The target is an ester cyclase from the Bacteroidota/Chlorobiota group. The site is a highly charged patch of helices and loops, with acids and lysines side by side, and the binder is an antibody Fv.

Target sequence: MNKESFLREFMEEVWNEKNFDKIEKYIHNQYTIHLDPGDLWEGKTLSRLEFKNRMELGSFGPFPDMNFEITSAIEDENYVAVTWILTGTNFGKIGEHPPTKKAINTKGITIYHFKDNLINGHTQIFDRKIVMKQLGFI

Starting Fv: VH: QVQLVQSGAEVKKPGASVKVSCKAFGYTFLISSIHWVRQAPGQGLEWVGWIRPITGRTNYAQKFQGRVTMTRDTSISTAYMELSRLRSDDTAVYYCARRIYGNPGEIIWGQGTMVTVSS VL: DIQMTQSPSSVSASVGDRVTIACRASESIMKFLNWYQQRPGKAPQLLIYAASKLGSGVPSRFSGSGSGTDFTLTINSLQPEDFATYYCQQSFEYPYTFGGGTKLEIK

All structures and binding effects here are computed, and none is measured. Numbering is sequential along each chain. Binder residues always carry VH or VL, and unprefixed residues are the target's.

At the start, VH Arg52 forms salt bridges with Glu12 and Glu17, VH Ile31 rests on Pro64 and Asp65, and VH Tyr101 lies against Lys18 and Pro64. VL Phe32 covers Asp21, Lys22 and Lys25, while CDR-L3 hydrogen-bonds to Glu13, Lys22 and Lys25.

## Mutant 1

With VH S33M + VH R57Q + VL Y94I in place, predicted binding is far weaker than for the starting design. VH Ser33 in CDR-H1 had hydrogen-bonded to Glu17, while VH Arg57 and VL Tyr94 only grazed glutamates. Methionine cannot replace that hydroxyl, which may matter, but the mutant cannot be placed reliably on the target, so its contacts are unknown.

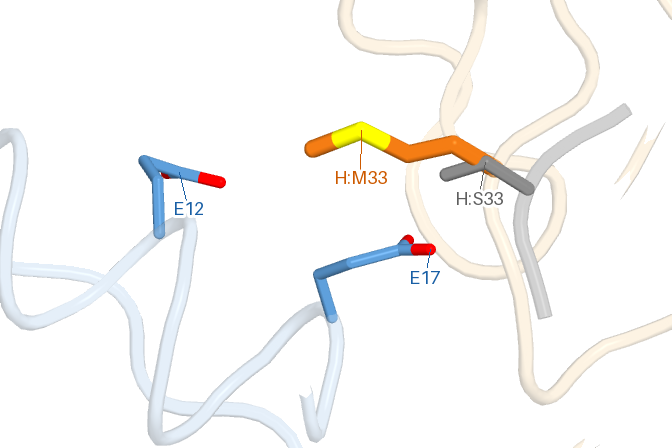
VH S33M near Glu12 and Glu17, with the old side chain gray, the new one orange and target residues blue. Dashes in these pictures mark polar contacts in a single prediction; the text goes by what most predictions agree on, which may be fewer bonds.

## Mutant 2

VH S33L + VH H35M + VH Y101F + VL Y94N is predicted to leave the Fv binding less tightly than the starting design. VH Leu33 trades the hydrogen bond to Glu17 for packing, probably a poor exchange beside a carboxylate. VH Phe101 keeps the tyrosine's contacts, and VH Met35 and VL Asn94 make no lasting ones. Elsewhere, VL Tyr96 loses its bond to Lys22, and VH Arg52 comes near the similarly charged Lys18.

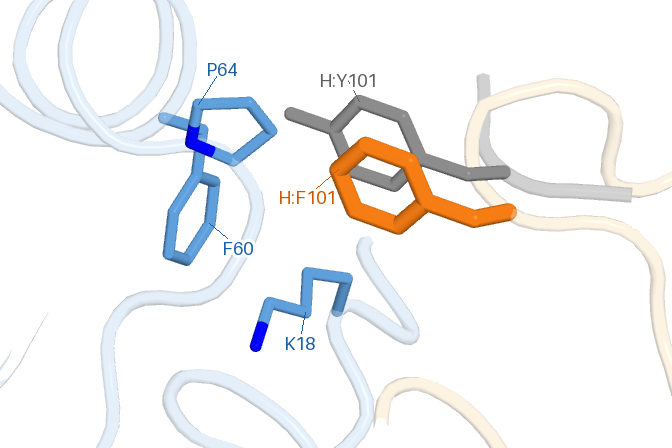
VH Y101F with Lys18, Phe60 and Pro64.

## Mutant 3

The Fv with VH I31L + VH I54L + VH I100K is a stronger predicted hit than the starting design, and becomes the best design so far. VH Leu31 stays on Pro64 and Asp65, and VH Leu54 in CDR-H2 settles against Asp65, which isoleucine only brushed. VH Lys100 makes no lasting contact, but its neighbours gain some: VH Tyr101 reaches Glu17, and VH Gly102 bonds backbone to backbone with Lys18. VH Arg52 also bonds to Asn67. The loops seem better seated, though no single replacement can take the credit.

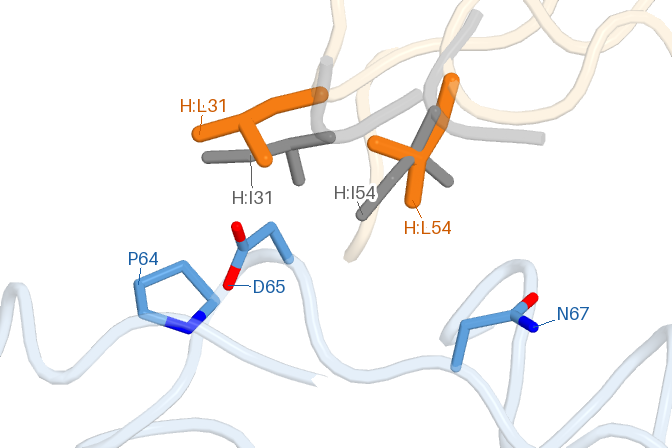
VH I31L + VH I54L with Pro64, Asp65 and Asn67.

## Mutant 4

For VH T55Y + VH Y101S + VL Y49K, predicted affinity falls sharply relative to the best design so far. VH Tyr55 gains packing on Asn67 and a hydrogen bond to Thr87, but VH Ser101 hardly reaches Glu17 and Lys18, where the ring had rested. The framework replacement VL Y49K gives up a faint contact with Asp21, and VL Tyr96 loses its bond to Lys22. The lost CDR-H3 packing plausibly helps outweigh the gains.

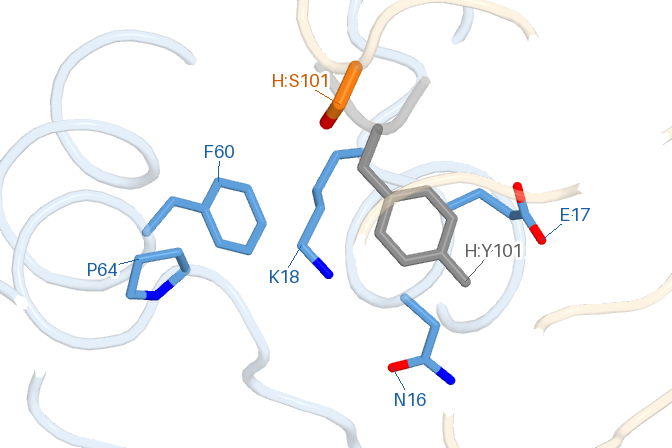
VH Y101S with Glu17, Lys18 and Pro64.

## Mutant 5

With VL K31R + VL F32W + VL Y49R + VL S91G, modelled binding is far weaker than for the best design so far. Previously, VL Lys31 paired with Glu24, VL Phe32 covered Asp21, Lys22 and Lys25, and the VL Ser91 backbone bonded to Lys22. No dependable complex emerges, so crowding by tryptophan or loosening by glycine remains a guess.

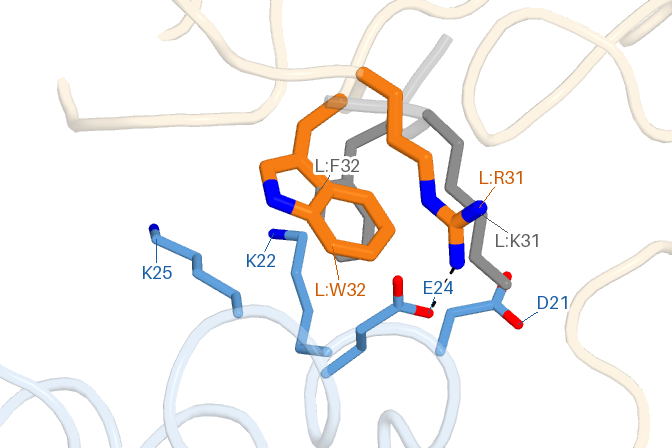
VL F32W + VL K31R with Asp21, Lys22, Glu24 and Lys25.

## Mutant 6

VH L54I + VH K100I + VL F92Y is expected to leave the Fv binding much less tightly than the best design so far. VH Ile54 still touches Asp65, and VL Tyr92 holds Lys25 as phenylalanine did. However, VH Tyr101 shifts from Glu17 to Pro64, and VH Gly102 loses its bond to Lys18. This suggests that the reversions undo the CDR-H3 seating of mutant 3, though the contacts hardly explain so large a drop.

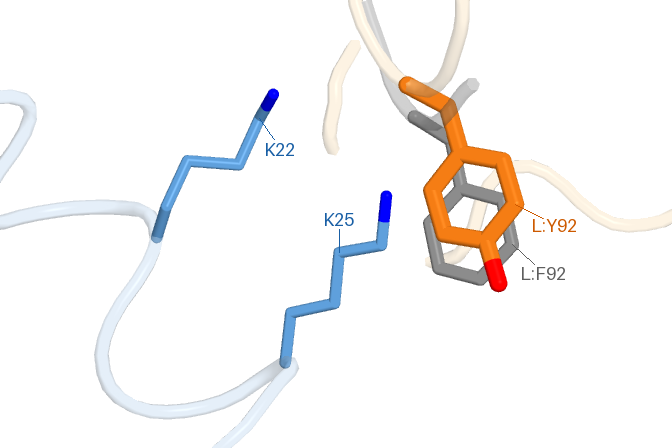
VL F92Y with Lys22 and Lys25.

## Mutant 7

The Fv with VH Y101K + VL S91T + VL E93D is a stronger computed hit than the best design so far, and all three replacements carry forward. Where tyrosine only packed, VH Lys101 lies along Glu17 and hydrogen-bonds to the Asn16 backbone. A flexible chain ending in an amine should suit carbonyls in acidic surroundings. The VH Gly102 backbone bond moves from Lys18 to Glu17, and VH Arg99 bonds to Asn19, although VH Arg52 releases Asn67.

VL Thr91 keeps the backbone bond to Lys22. VL Asp93 forms a salt bridge with Lys25, which glutamate only skimmed, despite sitting near the acidic Glu9.

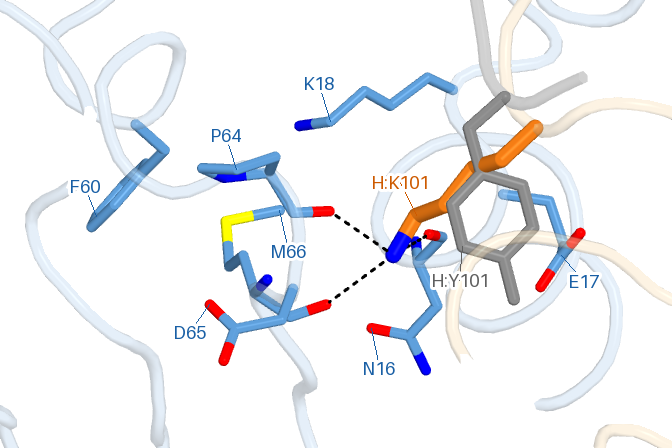
VH Y101K with Asn16, Glu17, Lys18 and Pro64.

## Mutant 8

For VH S33A + VL F32S + VL T91S, computed affinity falls below that of the best design so far. VL Ser32 scarcely reaches Asp21, whereas the phenyl ring covered both Asp21 and Lys22. The other replacements leave their own contacts unchanged, so the missing ring is the likeliest cause, though VH Gly102 also loses its bond to Glu17.

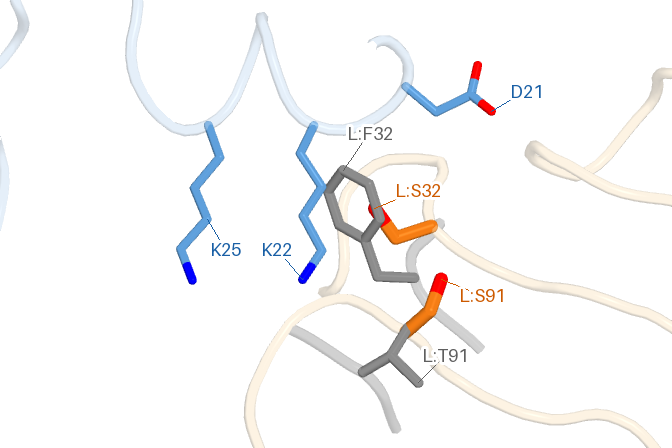
VL F32S + VL T91S with Asp21, Lys22 and Lys25.

## Mutant 9

With VH L31R + VL T91W + VL F92D in place, predicted binding is weaker than for the best design so far. VL Trp91 adds packing on Lys22, and VL Asp92 pairs with Lys25, but VL Asp93 loses its own bridge to that lysine, so the new acid probably adds little. Meanwhile, VH Arg31 only skims Pro64 and Asp65, where leucine packed, and the bond from VH Gly102 to Glu17 disappears.

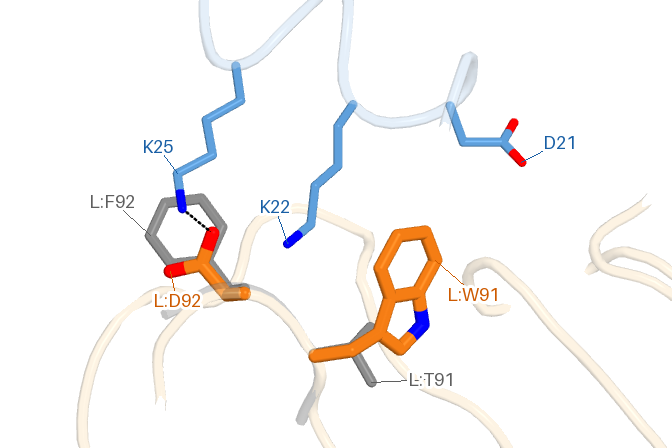
VL F92D + VL T91W with Asp21, Lys22 and Lys25.

## Mutant 10

VH N103D + VH E106N + VL M30L + VL G55K is predicted to leave the Fv binding more tightly than the best design so far, and the set is kept. VL Leu30 in CDR-L1 rests on Glu24, where methionine also reached Lys25. The other positions, in CDR-H3 and CDR-L2, have no persistent target contact before or after. The contacts do not explain the gain; loop shape or longer-range electrostatics might.

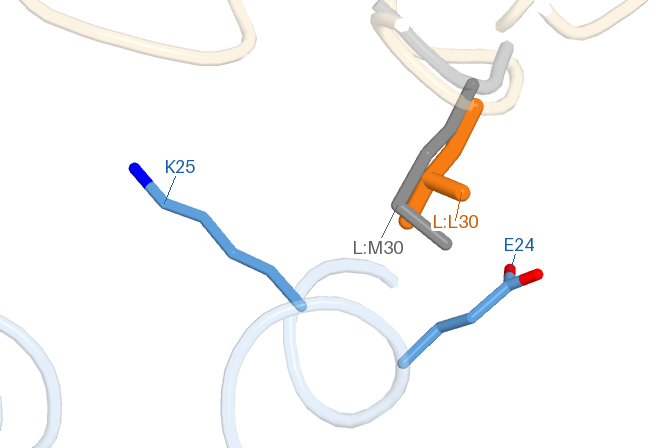
VL M30L with Glu24 and Lys25.

## Mutant 11

For VH L31S + VH K101R + VL L30H + VL F32I, modelled affinity drops relative to the best design so far. VH Arg101 keeps lysine's bonds, now to the backbones of both Asn16 and Pro64, and also reaches that of Met66. VL His30 adds a hydrogen bond to Glu24, and VL Ile32 still covers Asp21 and Lys22. The cost more likely lies with VH Ser31, which abandons Pro64 and Asp65, and with a lost salt bridge between VL Lys53 and Asp21.

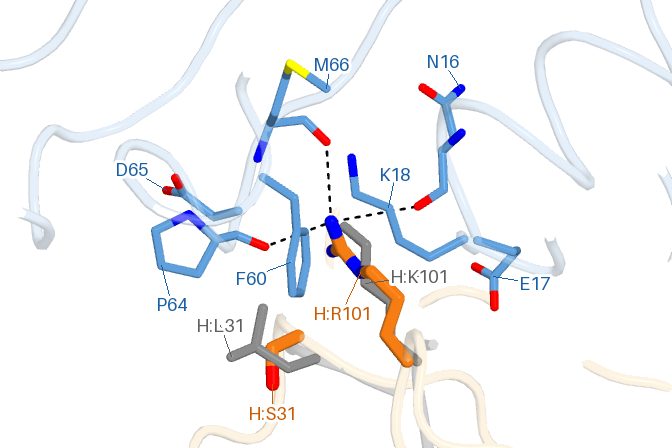
VH K101R + VH L31S with Asn16, Pro64, Asp65 and Met66.

## Mutant 12

With VH W50Y + VH K101Q + VH G102E, computed binding is far weaker than for the best design so far. VH Gln101 retains only the packing on Lys18, and VH Glu102 touches Phe20 but loses glycine's backbone bond to Glu17. VH Tyr50 only grazes Glu12, against which tryptophan packed. VL Lys53 and VL Tyr94 also release Asp21 and Glu13, respectively. Removing a positive charge and adding an acid near Glu17 probably unsettles CDR-H3.

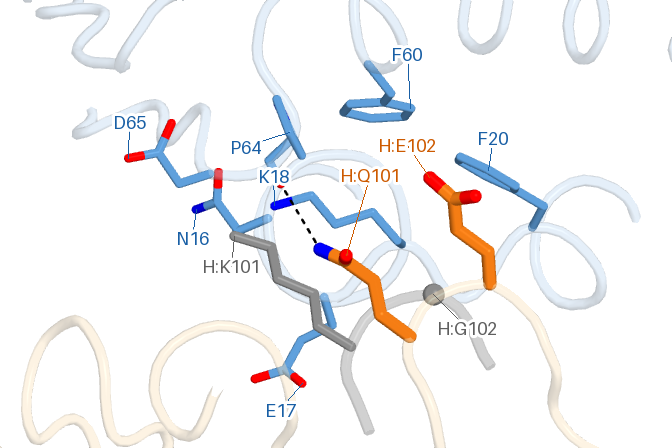
VH K101Q + VH G102E with Asn16, Glu17, Lys18 and Phe20.

## Mutant 13

VH K101P + VH N106S + VL L30E is expected to leave the Fv binding much less tightly than the best design so far. VH Pro101, which has no hydrogen-bond donor, loses all of lysine's contacts. VL Glu30 leaves Glu24, plausibly through repulsion, and VH Ser106 stays off the target. VH Leu31 also slips off Pro64, and VL Lys53 off Asp21.

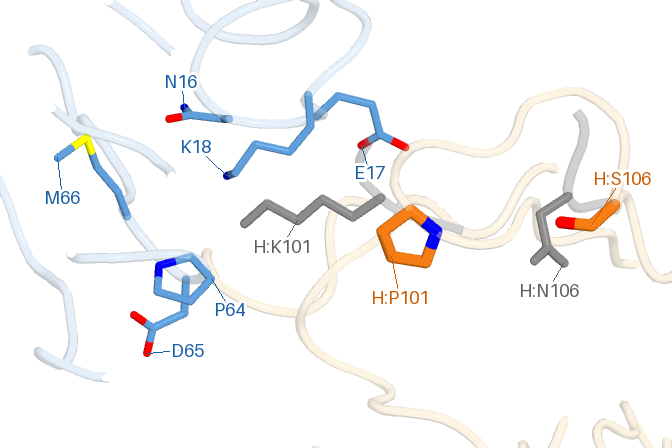
VH K101P + VH N106S with Asn16, Glu17, Lys18 and Pro64.

## Mutant 14

The Fv with VH K101Q + VL L30S + VL K53N is a far weaker predicted hit than the best design so far. VH Gln101 again keeps only Lys18, VL Asn53 loses the salt bridge to Asp21, and VH Leu31 leaves Pro64. VL Ser30 swaps packing on Glu24 for a hydrogen bond, and VH Ser33 bonds to Glu17, but these gains apparently cannot make up for the missing lysines.

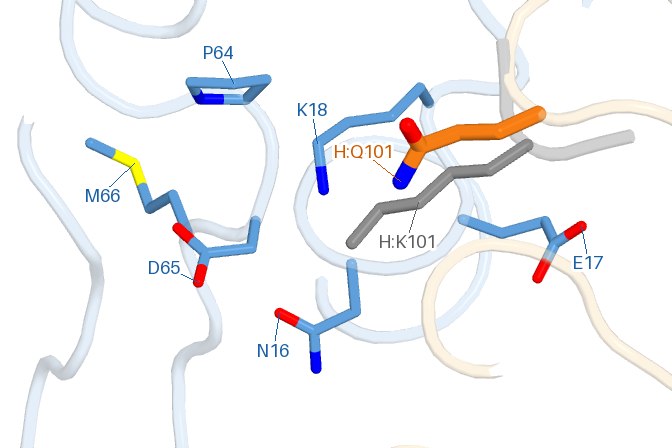
VH K101Q with Asn16, Glu17, Lys18 and Pro64.

## The final design

Mutant 10 is the best overall, with far stronger predicted binding than the start. It carries VH I31L + I54L + I100K + Y101K + N103D + E106N and VL M30L + G55K + S91T + E93D.

Final Fv: VH: QVQLVQSGAEVKKPGASVKVSCKAFGYTFLLSSIHWVRQAPGQGLEWVGWIRPLTGRTNYAQKFQGRVTMTRDTSISTAYMELSRLRSDDTAVYYCARRKKGDPGNIIWGQGTMVTVSS VL: DIQMTQSPSSVSASVGDRVTIACRASESILKFLNWYQQRPGKAPQLLIYAASKLKSGVPSRFSGSGSGTDFTLTINSLQPEDFATYYCQQTFDYPYTFGGGTKLEIK

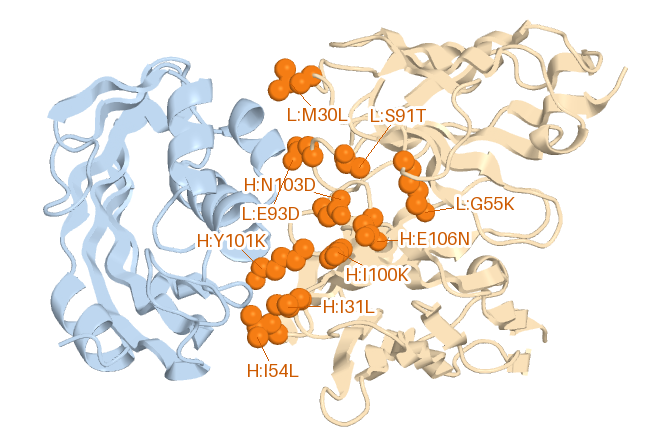
The final complex, with the target pale blue, the binder pale orange and side chains that differ from the start as orange spheres.

Because replacements always came in groups, the preferences at each position are inferences. The predictions favor positive side chains facing the target's acids: VH Arg52 at Glu12 and Glu17, VH Arg57 at Glu12, and VL Lys53 at Asp21. They also favor a long, positive donor at VH 101 that reaches the Asn16 and Pro64 backbones. Lysine serves, and arginine makes similar contacts.

Around these charges, the predictions favor nonpolar packing, with VH Leu31 on Pro64 and Asp65, VH Leu54 on Asp65, VH Trp50 on Glu12, VL Leu30 on Glu24, and VL Phe32 across Asp21 and Lys22. In CDR-L3, the backbones of VL Thr91 and VL Phe92 hold Lys22 and Lys25, VL Asp93 pairs with Lys25, and VL Tyr94 and VL Tyr96 hydrogen-bond to Glu13.

The predictions argue against serine, glutamine or proline at VH 101, serine or arginine at VH 31, bulky nonpolar residues at VH 33, serine at VL 32, and acids at VL 30 or VH 102.